Nanobody substitutions at the interface with a DUF910 family protein

A tryptophan on a helix of the target, a DUF910 family protein, was the landmark of this site. On one side of it ran a loop with exposed backbone, and on the other lay a helical surface of leucines and glutamates. Everything said here about structures, outcomes and binding came from computational prediction, not measurement.

Target sequence: MKTLYDVQQLLKRFGIFVYVGKRLWDIELMALELDNLYKAQAIDQKTFLSAKLVLEREHRYEEKRERTKKNIMEDEV

Starting nanobody: QVQLVESGGGLVQPGGSLRLSCVASGFSFSELGSMNRGWFRQAPGKEREGLSLISSDGSDETSYSDSVKGRFTISRDNAKNTVYLQMNSLKPEDTAVYYCVASRFSSGRFLGYWGQGTQVTVSS

Backbone model:
């Protein structure tokens, strides 16, 4: 599992649709649903961890994009 | 023990209004104050749908899904640890179980909580 689209397709298999119009928050709400699927034993740990890593990466990308207004030097760390 | 409890659901006519509340308990002030709050819903036989989120950062920035934008308004009262969903111009397709959530996605860590849900029925 490599992209945010892959995680969206996973969630759609369980009848889950997340779109609130802010990408950072769409990712956050997708993480809530992913956690719920894991706790309900609808997905195994391998699938959960793979999807979780994608969401964490995509969230960092969106955080950096929104911080461009304040933290120009983010890529130095 | 941390929990989120929804209230304010019920039966309402098309075109009517309801106000849902979500009270948080068992959280410290600093923990809850760092969490975004939001709402989901699920109707029988339909996809579960994210509806809205309100920011934790004091700006009270909000976002809405297209299905409810312009009709639903999220708000929060931090003194009461409560989030509201004002639902106006209700339609039969808004019939669902409504869930509140609290979440934080920061510093590579995710934390999220779900309420138990409250039923909203829009029917003539």
């Amino acid at each position: 599992m490599k992209t945010l689209y892959d995680v969206q397709q996973l969630l759609k298999r369980f009848g889950i649709f997340v779109y609130v119009g802010k990408r950072l928050w769409d990712i956050e709400l997708m993480a809530l649903e992913l956690d719920n699927l894991y706790k309900a034993q609808a997905i195994d740990q391998k699938t959960f961890l793979s999807a979780k890593l994608v969401l964490e990466r995509e969230h960092r990308y969106e955080e950096k994009r929104e911080r461009t207004k304040k933290n120009i030097m983010e890529d130095e760390v | 023990q941390v929990q989120l409890v929804e209230s304010g659901g019920g039966l309402v006519q098309p075109g009517g209004s309801l106000r849902l509340s979500c009270v948080a308990s068992g959280f410290s002030f600093s923990e809850l104050g760092s969490m975004n709050r939001g709402w989901f819903r699920q109707a029988p036989g339909k996809e579960r749908e994210g509806l809205s989120l309100i920011s934790s950062d004091g700006s009270d920035e909000t976002s809405y899904s297209d299905s409810v934008k312009g009709r639903f308004t999220i708000s929060r009262d931090n003194a009461k640890n409560t989030v509201y969903l004002q639902m106006n111009s209700l339609k039969p397709e808004d019939t669902a179980v409504y869930y509140c959530v609290a979440s934080r996605f920061s510093s590579g860590r995710f934390l999220g909580y779900w309420g138990q849900g409250t039923q909203v029925t829009v029917s003539s």

Numbering ran sequentially along each chain, without an antibody scheme, and all substitutions were in the binder. In the starting model, binder CDR2 residues Leu53, Ser55 and Glu61 gathered around target Trp25. The framework formed backbone hydrogen bonds with the target loop, while CDR3 covered target Glu28, Ala31 and Leu32 and reached toward His59. Each round was compared with the parent sequence, meaning the best design up to that point.

Round 1. The substitutions p.Ser55Tyr, p.Phe110Ile and p.Tyr113Trp together ranked lower than the parent sequence. Binder Ser55 had rested against target Trp25, and binder Phe110 against target Ala31 and Leu32. The variant could not be placed reliably, so its contacts were unknown.

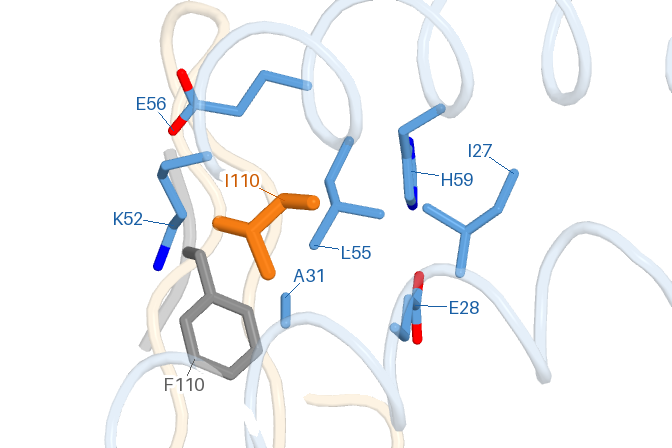
The substitution p.Phe110Ile near target Glu28, Ala31 and Leu55, with the old side chain gray, the new one orange and target residues blue. The close-ups each come from a single predicted structure, whose polar contacts are dashed; only those that persist from model to model count as bonds in the text.

Round 2. Combining p.Ile54Tyr, p.Ser55Met and p.Tyr113Ile was predicted to be harmful. Binder Ser55 had contacted target Trp25, which binder Ile54 only grazed. Larger side chains may have crowded that ring, but no dependable model emerged to show it.

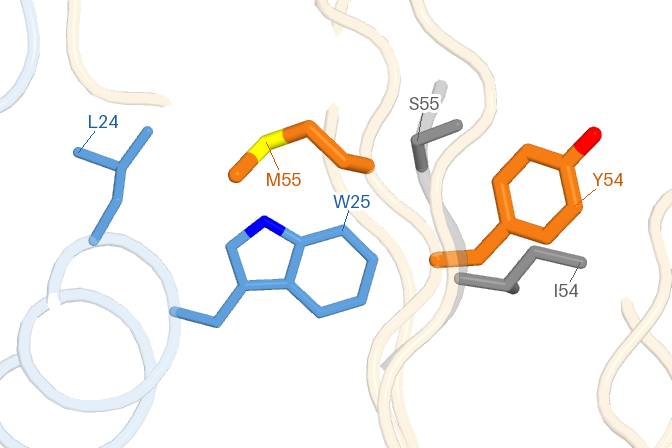
The substitutions p.Ser55Met and p.Ile54Tyr beside target Leu24 and Trp25.

Round 3. With p.Ser55Phe and p.Phe105Thr, the design ranked far lower. Binder Phe105 had spanned target Glu28, Ala31, Leu55, Glu56 and His59. Threonine was probably too small to cover that patch, although the variant's placement was uncertain and position 55 changed too.

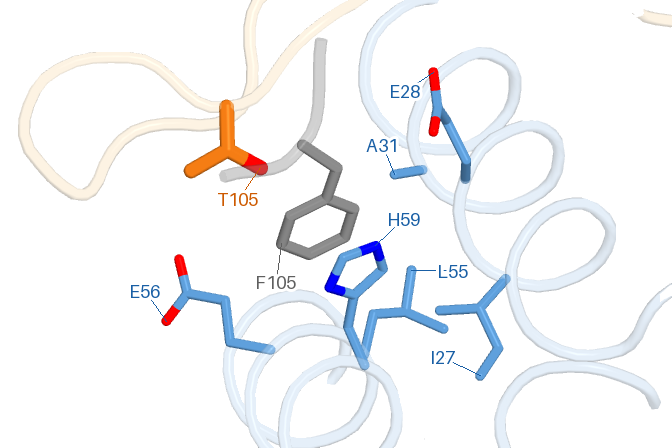
The substitution p.Phe105Thr, overlaid on the parent's pose, near target Glu28, Leu55 and His59.

Round 4. A variant carrying p.Phe105Gly, p.Phe110Met and p.Tyr113Asn underperformed in silico. It lacked both aromatic rings that had met target Ala31 and its neighbors, and it found no convincing orientation. Lost hydrophobic coverage was a plausible cause.

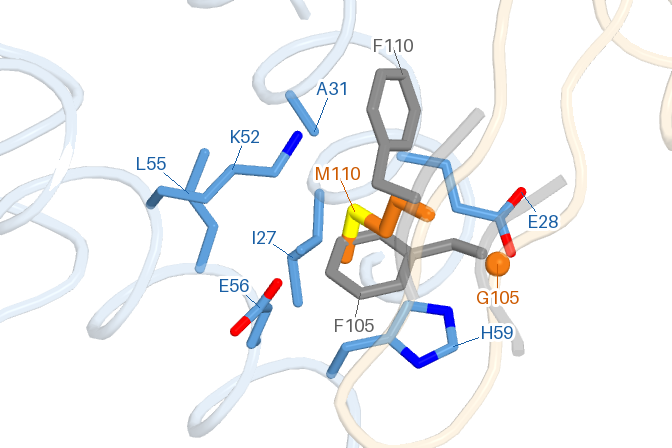
The substitutions p.Phe105Gly and p.Phe110Met near target Ala31, Leu55 and His59.

Round 5. The pair p.Leu53Val and p.Phe105Trp ranked about level with the parent sequence and was not kept. Binder Trp105 retained the phenylalanine's partners and added target Ile27. Binder Val53 stayed on target Trp25 and also met Val20 and Leu29. Both were accommodated, but binder Ser63 and Ser103 lost some packing, perhaps offsetting the gains.

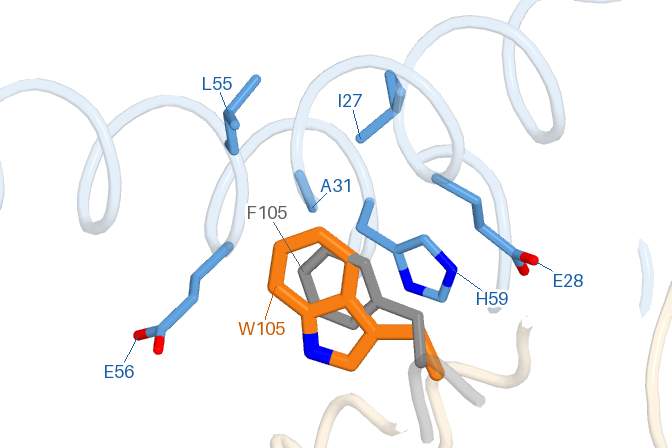
The substitution p.Phe105Trp among target Ile27, Glu28, Leu55 and His59.

Round 6. Pairing p.Phe105Trp with p.Phe110Leu was predicted to boost binding, and both entered the parent sequence. The tryptophan again reached target Ile27, while the leucine kept the old ring's contacts with target Ala31 and Leu32. Since the tryptophan had brought no net gain in round 5, a smaller neighbor may have suited it better.

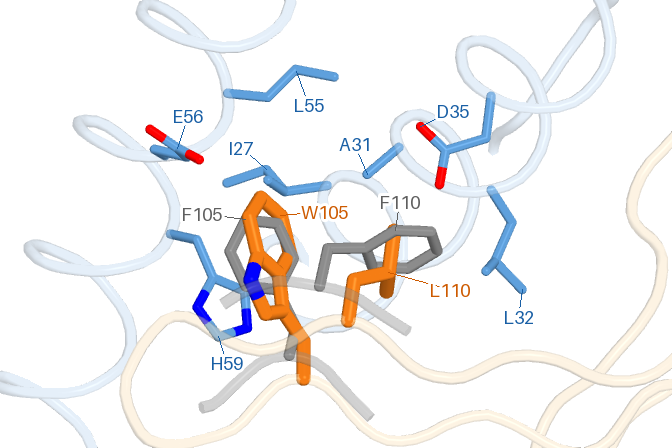
The substitutions p.Phe105Trp and p.Phe110Leu with target Ile27, Ala31, Leu32 and His59.

Round 7. Together, p.Gly58Asp, p.Ser103Val and p.Leu110Thr were predicted to be harmless but no improvement, so the parent sequence stood. Binder Ser103 had hydrogen-bonded to target Glu28 and touched Leu32, whereas valine leaned on target Leu29. Binder Thr110 still met target Ala31 and Leu32, and binder position 58 made no lasting contact.

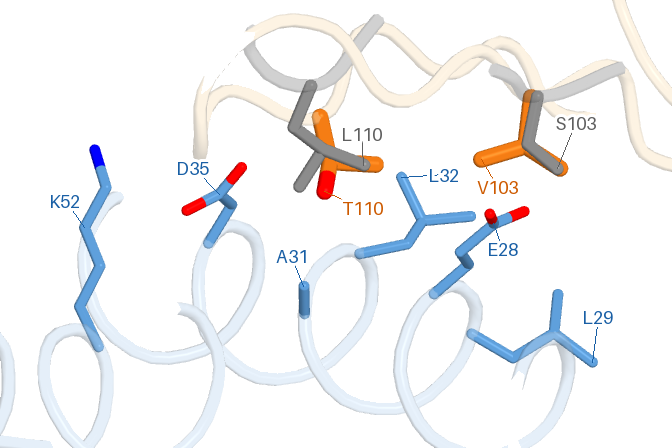
The substitutions p.Leu110Thr and p.Ser103Val along target Glu28, Leu29, Ala31 and Leu32.

Round 8. The combination of p.Ile54Val and p.Ser103Thr ranked lower. Despite retaining a hydroxyl, binder Thr103 lost the hydrogen bond to target Glu28 and only brushed that residue and Leu32. Binder position 54 remained marginal to target Trp25. Giving up a polar bond without gaining packing may have explained the drop.

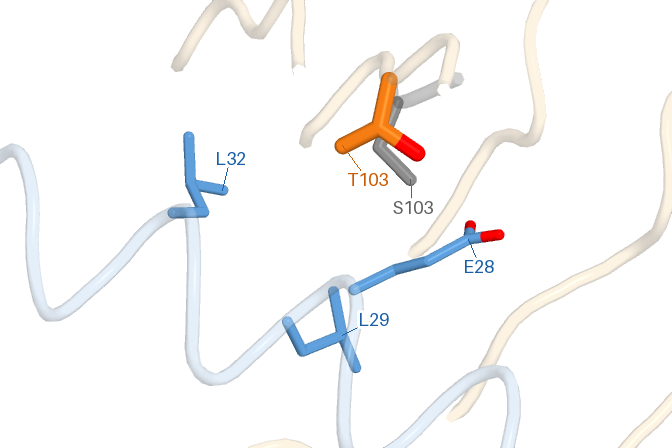
The substitution p.Ser103Thr facing target Glu28, Leu29 and Leu32.

Round 9. Introducing p.Ser103Lys, p.Trp105Leu and p.Leu110Trp was predicted to diminish binding sharply. No reliable complex was obtained. Lysine could in principle have paired with target Glu28, but may have been too long for the serine's space. The other substitutions moved bulk from the broad patch by target His59 toward Ala31 and Leu32.

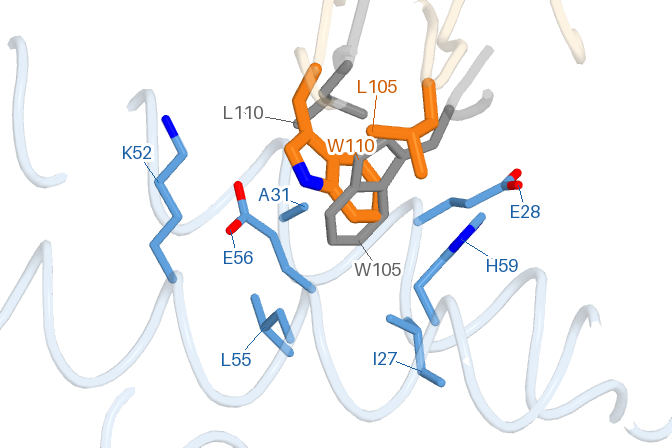
The substitutions p.Trp105Leu and p.Leu110Trp near target Ala31, Lys52 and His59.

Round 10. The set p.Ser103Lys, p.Ser106Asn and p.Leu110Asp ranked far lower. Binder Ser106 had made no stable contact, but the other two positions had both touched target Leu32. Charges against that nonpolar side chain were probably costly, though the new model was too uncertain to confirm this.

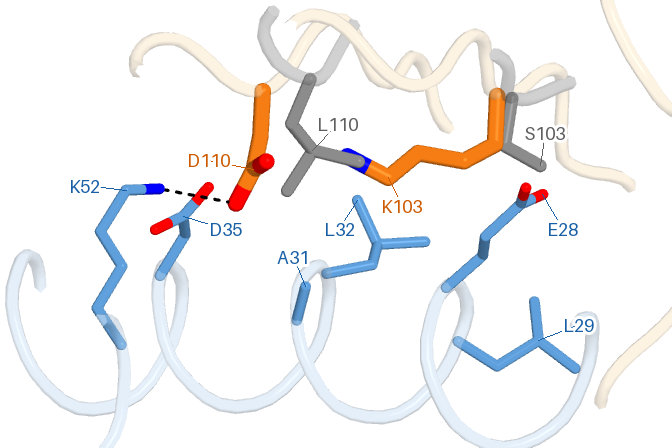
The substitutions p.Leu110Asp and p.Ser103Lys near target Glu28, Leu32 and Asp35.

Round 11. A design with p.Leu53Tyr, p.Val101Phe and p.Gly112Tyr underperformed heavily in silico. Binder Leu53 had lain against target Trp25 and Leu29, while the other two positions skimmed target Leu32. The added rings may have overfilled the interface, but no trustworthy arrangement was found.

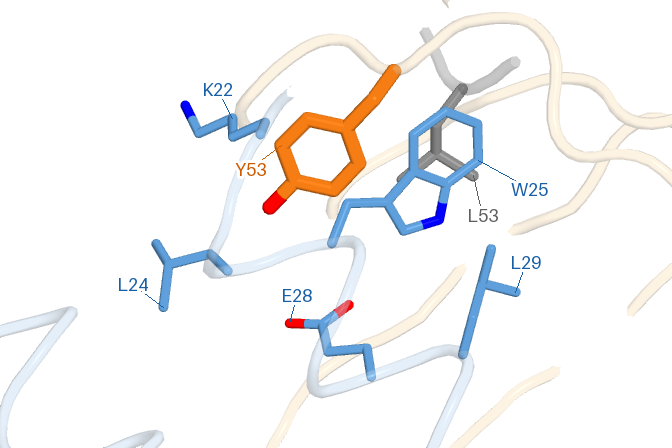
The substitution p.Leu53Tyr beside target Trp25, Glu28 and Leu29.

Round 12. The substitutions p.Arg104Lys and p.Leu110Phe were predicted to be very harmful. Binder Lys104, like the arginine, hardly reached target Glu28. The restored phenylalanine still met target Ala31 and Leu32, but binder Trp105 lost its packing against target Glu28. This suggested competition between the two rings, without excluding an effect of the lysine.

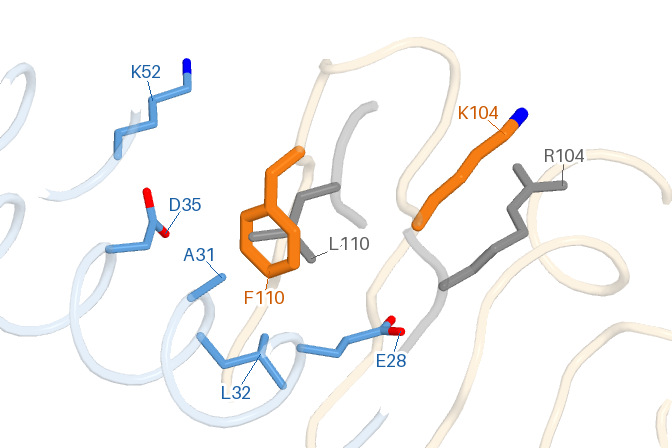
The substitutions p.Leu110Phe and p.Arg104Lys with target Glu28, Ala31 and Leu32.

Round 13. With p.Ser103Arg and p.Trp105Ala, the binder ranked far lower. Alanine could hardly replace an indole stretching from target Ile27 to His59, and arginine put a long chain where serine had fitted against target Glu28. Either could have contributed, and the new contacts remained unresolved.

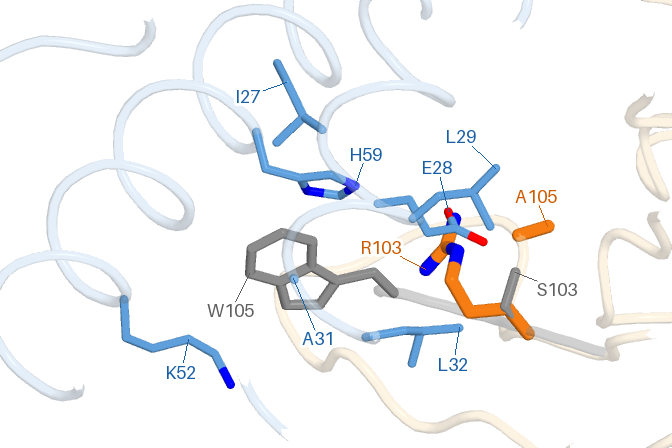
The substitutions p.Trp105Ala and p.Ser103Arg, overlaid on the parent's pose, near target Glu28, Leu32 and His59.

Round 14. The combination p.Arg37Val, p.Asp60Gly and p.Ser103Val outperformed the parent sequence in silico and replaced it. Binder Val103 gave up the hydrogen bond but stayed packed against target Glu28 and Leu32. Binder Asn36 gained contact with target Trp25, as did binder Val101 with target Leu29. Binder positions 37 and 60 had no steady target partners, yet may have helped indirectly, since the same valine had accompanied no gain in round 7.

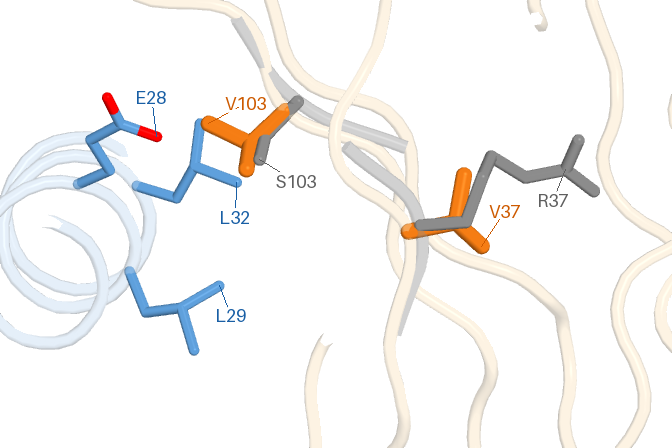
The substitutions p.Ser103Val and p.Arg37Val with target Glu28, Leu29 and Leu32.

Round 15. Making p.Leu53His, p.Ile54Leu and p.Trp105Thr was predicted to diminish binding greatly. Of the tryptophan's partners, binder Thr105 kept only target His59. Binder His53 exchanged packing on target Leu29 for a hydrogen bond to Glu28, and binder Tyr64 lost its backbone bond to target Val20. New backbone hydrogen bonds from binder Leu110 apparently did not compensate.

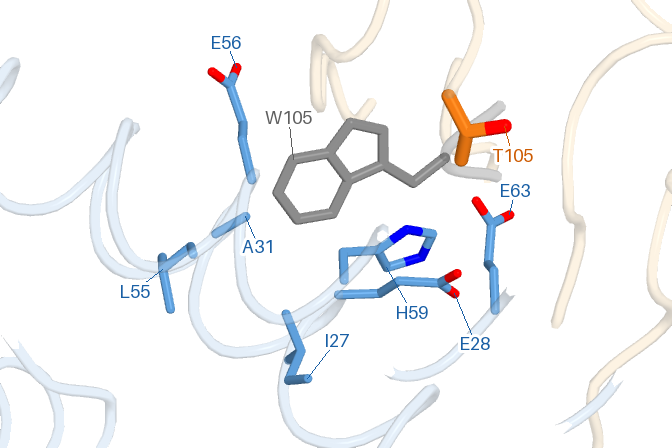
The substitution p.Trp105Thr among target Ile27, Leu55, Glu56 and His59.

Round 16. Jointly, p.Leu32Asn, p.Ser56Leu and p.Leu111Asp were predicted to be helpful, and all were carried forward. Binder Leu111 had grazed target Leu32, but none of the new side chains contacted the target consistently. The contacts did not explain the gain.

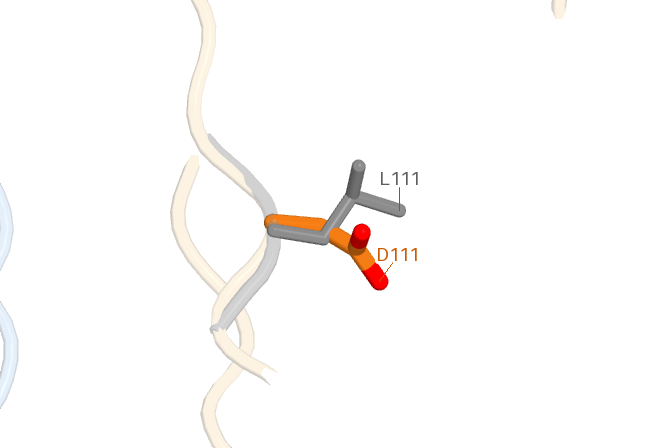
The substitution p.Leu111Asp, with no target residue near enough to be drawn.

Round 17. A variant bearing p.Leu53Trp, p.Val103Ile and p.Tyr113His ranked far lower. Binder Ile103 kept the valine's partners, and binder His113 stayed off the target. Binder Trp53 added target Val20, but the backbone bond from binder Gly50 to target Phe17 disappeared, as did contact between binder Ser55 and target Trp25. The bulky indole may have disturbed the framework's fit against the loop.

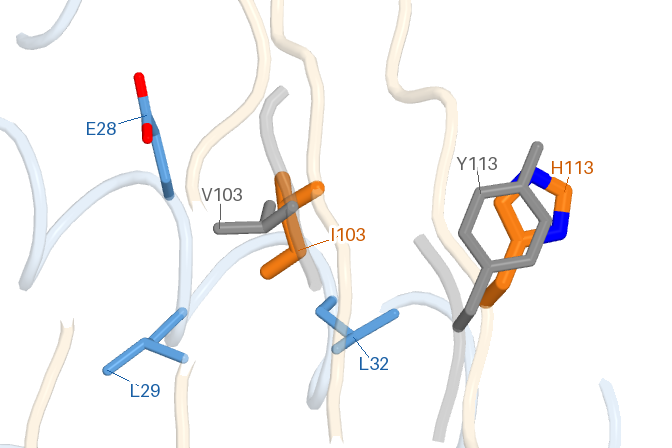
The substitutions p.Val103Ile and p.Tyr113His with target Glu28, Leu29 and Leu32.

Round 18. The pair p.Ser55Ile and p.Leu110Asn underperformed by a wide margin in silico. Binder Asn110 kept target Ala31 but lost Leu32, a poor chemical match for an amide. Binder Ile55 still touched target Trp25, whereas binder Asn36 no longer did. Either substitution could have been responsible.

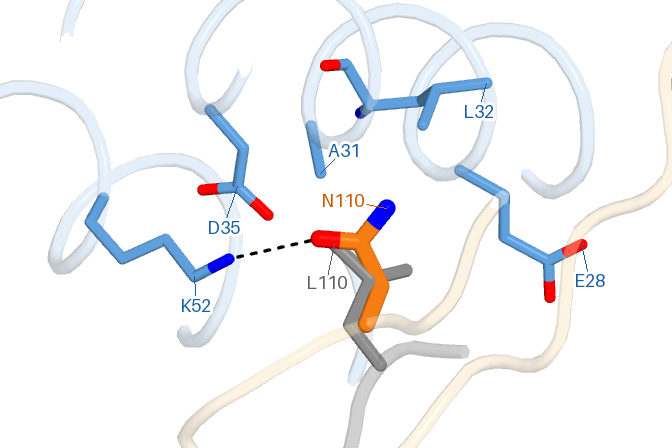
The substitution p.Leu110Asn near target Ala31, Leu32 and Asp35.

Round 19. With p.Leu53Phe and p.Leu110Ile, the ranking was essentially unchanged, and the parent sequence was retained. Binder Phe53 preserved contact with target Trp25 and Leu29, while binder Ile110 held target Ala31 and Leu32 and added Glu28. These nonpolar replacements appeared to do much the same work as the leucines.

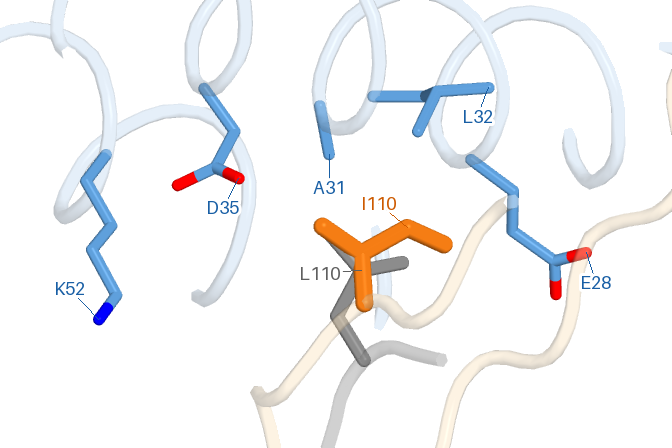
The substitution p.Leu110Ile near target Glu28, Ala31 and Leu32.

The best design overall came from round 16 and ranked far higher than the start. It carried p.Phe105Trp and p.Phe110Leu from round 6; p.Arg37Val, p.Asp60Gly and p.Ser103Val from round 14; and p.Leu32Asn, p.Ser56Leu and p.Leu111Asp from round 16.

Final sequence: QVQLVESGGGLVQPGGSLRLSCVASGFSFSENGSMNVGWFRQAPGKEREGLSLISLDGSGETSYSDSVKGRFTISRDNAKNTVYLQMNSLKPEDTAVYYCVAVRWSSGRLDGYWGQGTQVTVSS

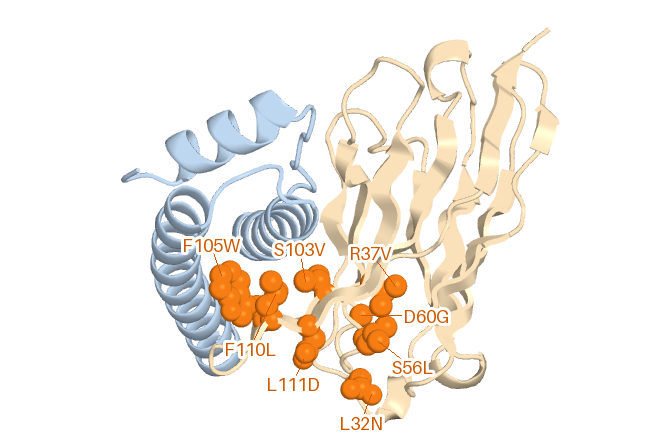
The whole final complex, with the target pale blue, the binder pale orange and side chains differing from the start as orange spheres.

Against this target, the predictions favored a nonpolar CDR3 face with carefully matched side-chain sizes. Binder position 105 called for a large aromatic, and the final tryptophan covered target Ile27, Glu28, Ala31, Lys52, Leu55, Glu56 and His59. Beside it, leucine at binder position 110 suited target Ala31 and Leu32, with isoleucine and threonine tolerated in some combinations. Binder position 103 fared best with valine or serine, the final valine lying on target Glu28, Leu29 and Leu32.

Around target Trp25, the models favored serine at binder position 55 and leucine, valine or phenylalanine at 53. The final model also kept the backbone bonds from binder Arg48, Gly50 and Tyr64 to the target loop, and salt bridges from binder Arg48 and Glu61 to target Glu33 and Lys22, respectively. Binder Phe40 and Trp114 added aromatic packing against the helix.

The predictions disfavored designs that enlarged binder position 55, removed the ring at 105, or placed lysine or arginine at 103. The same held for tyrosine, histidine or tryptophan at 53, and for replacing Leu110 with an aromatic, aspartate or asparagine. Because every round combined substitutions, these preferences were inferred from patterns across variants.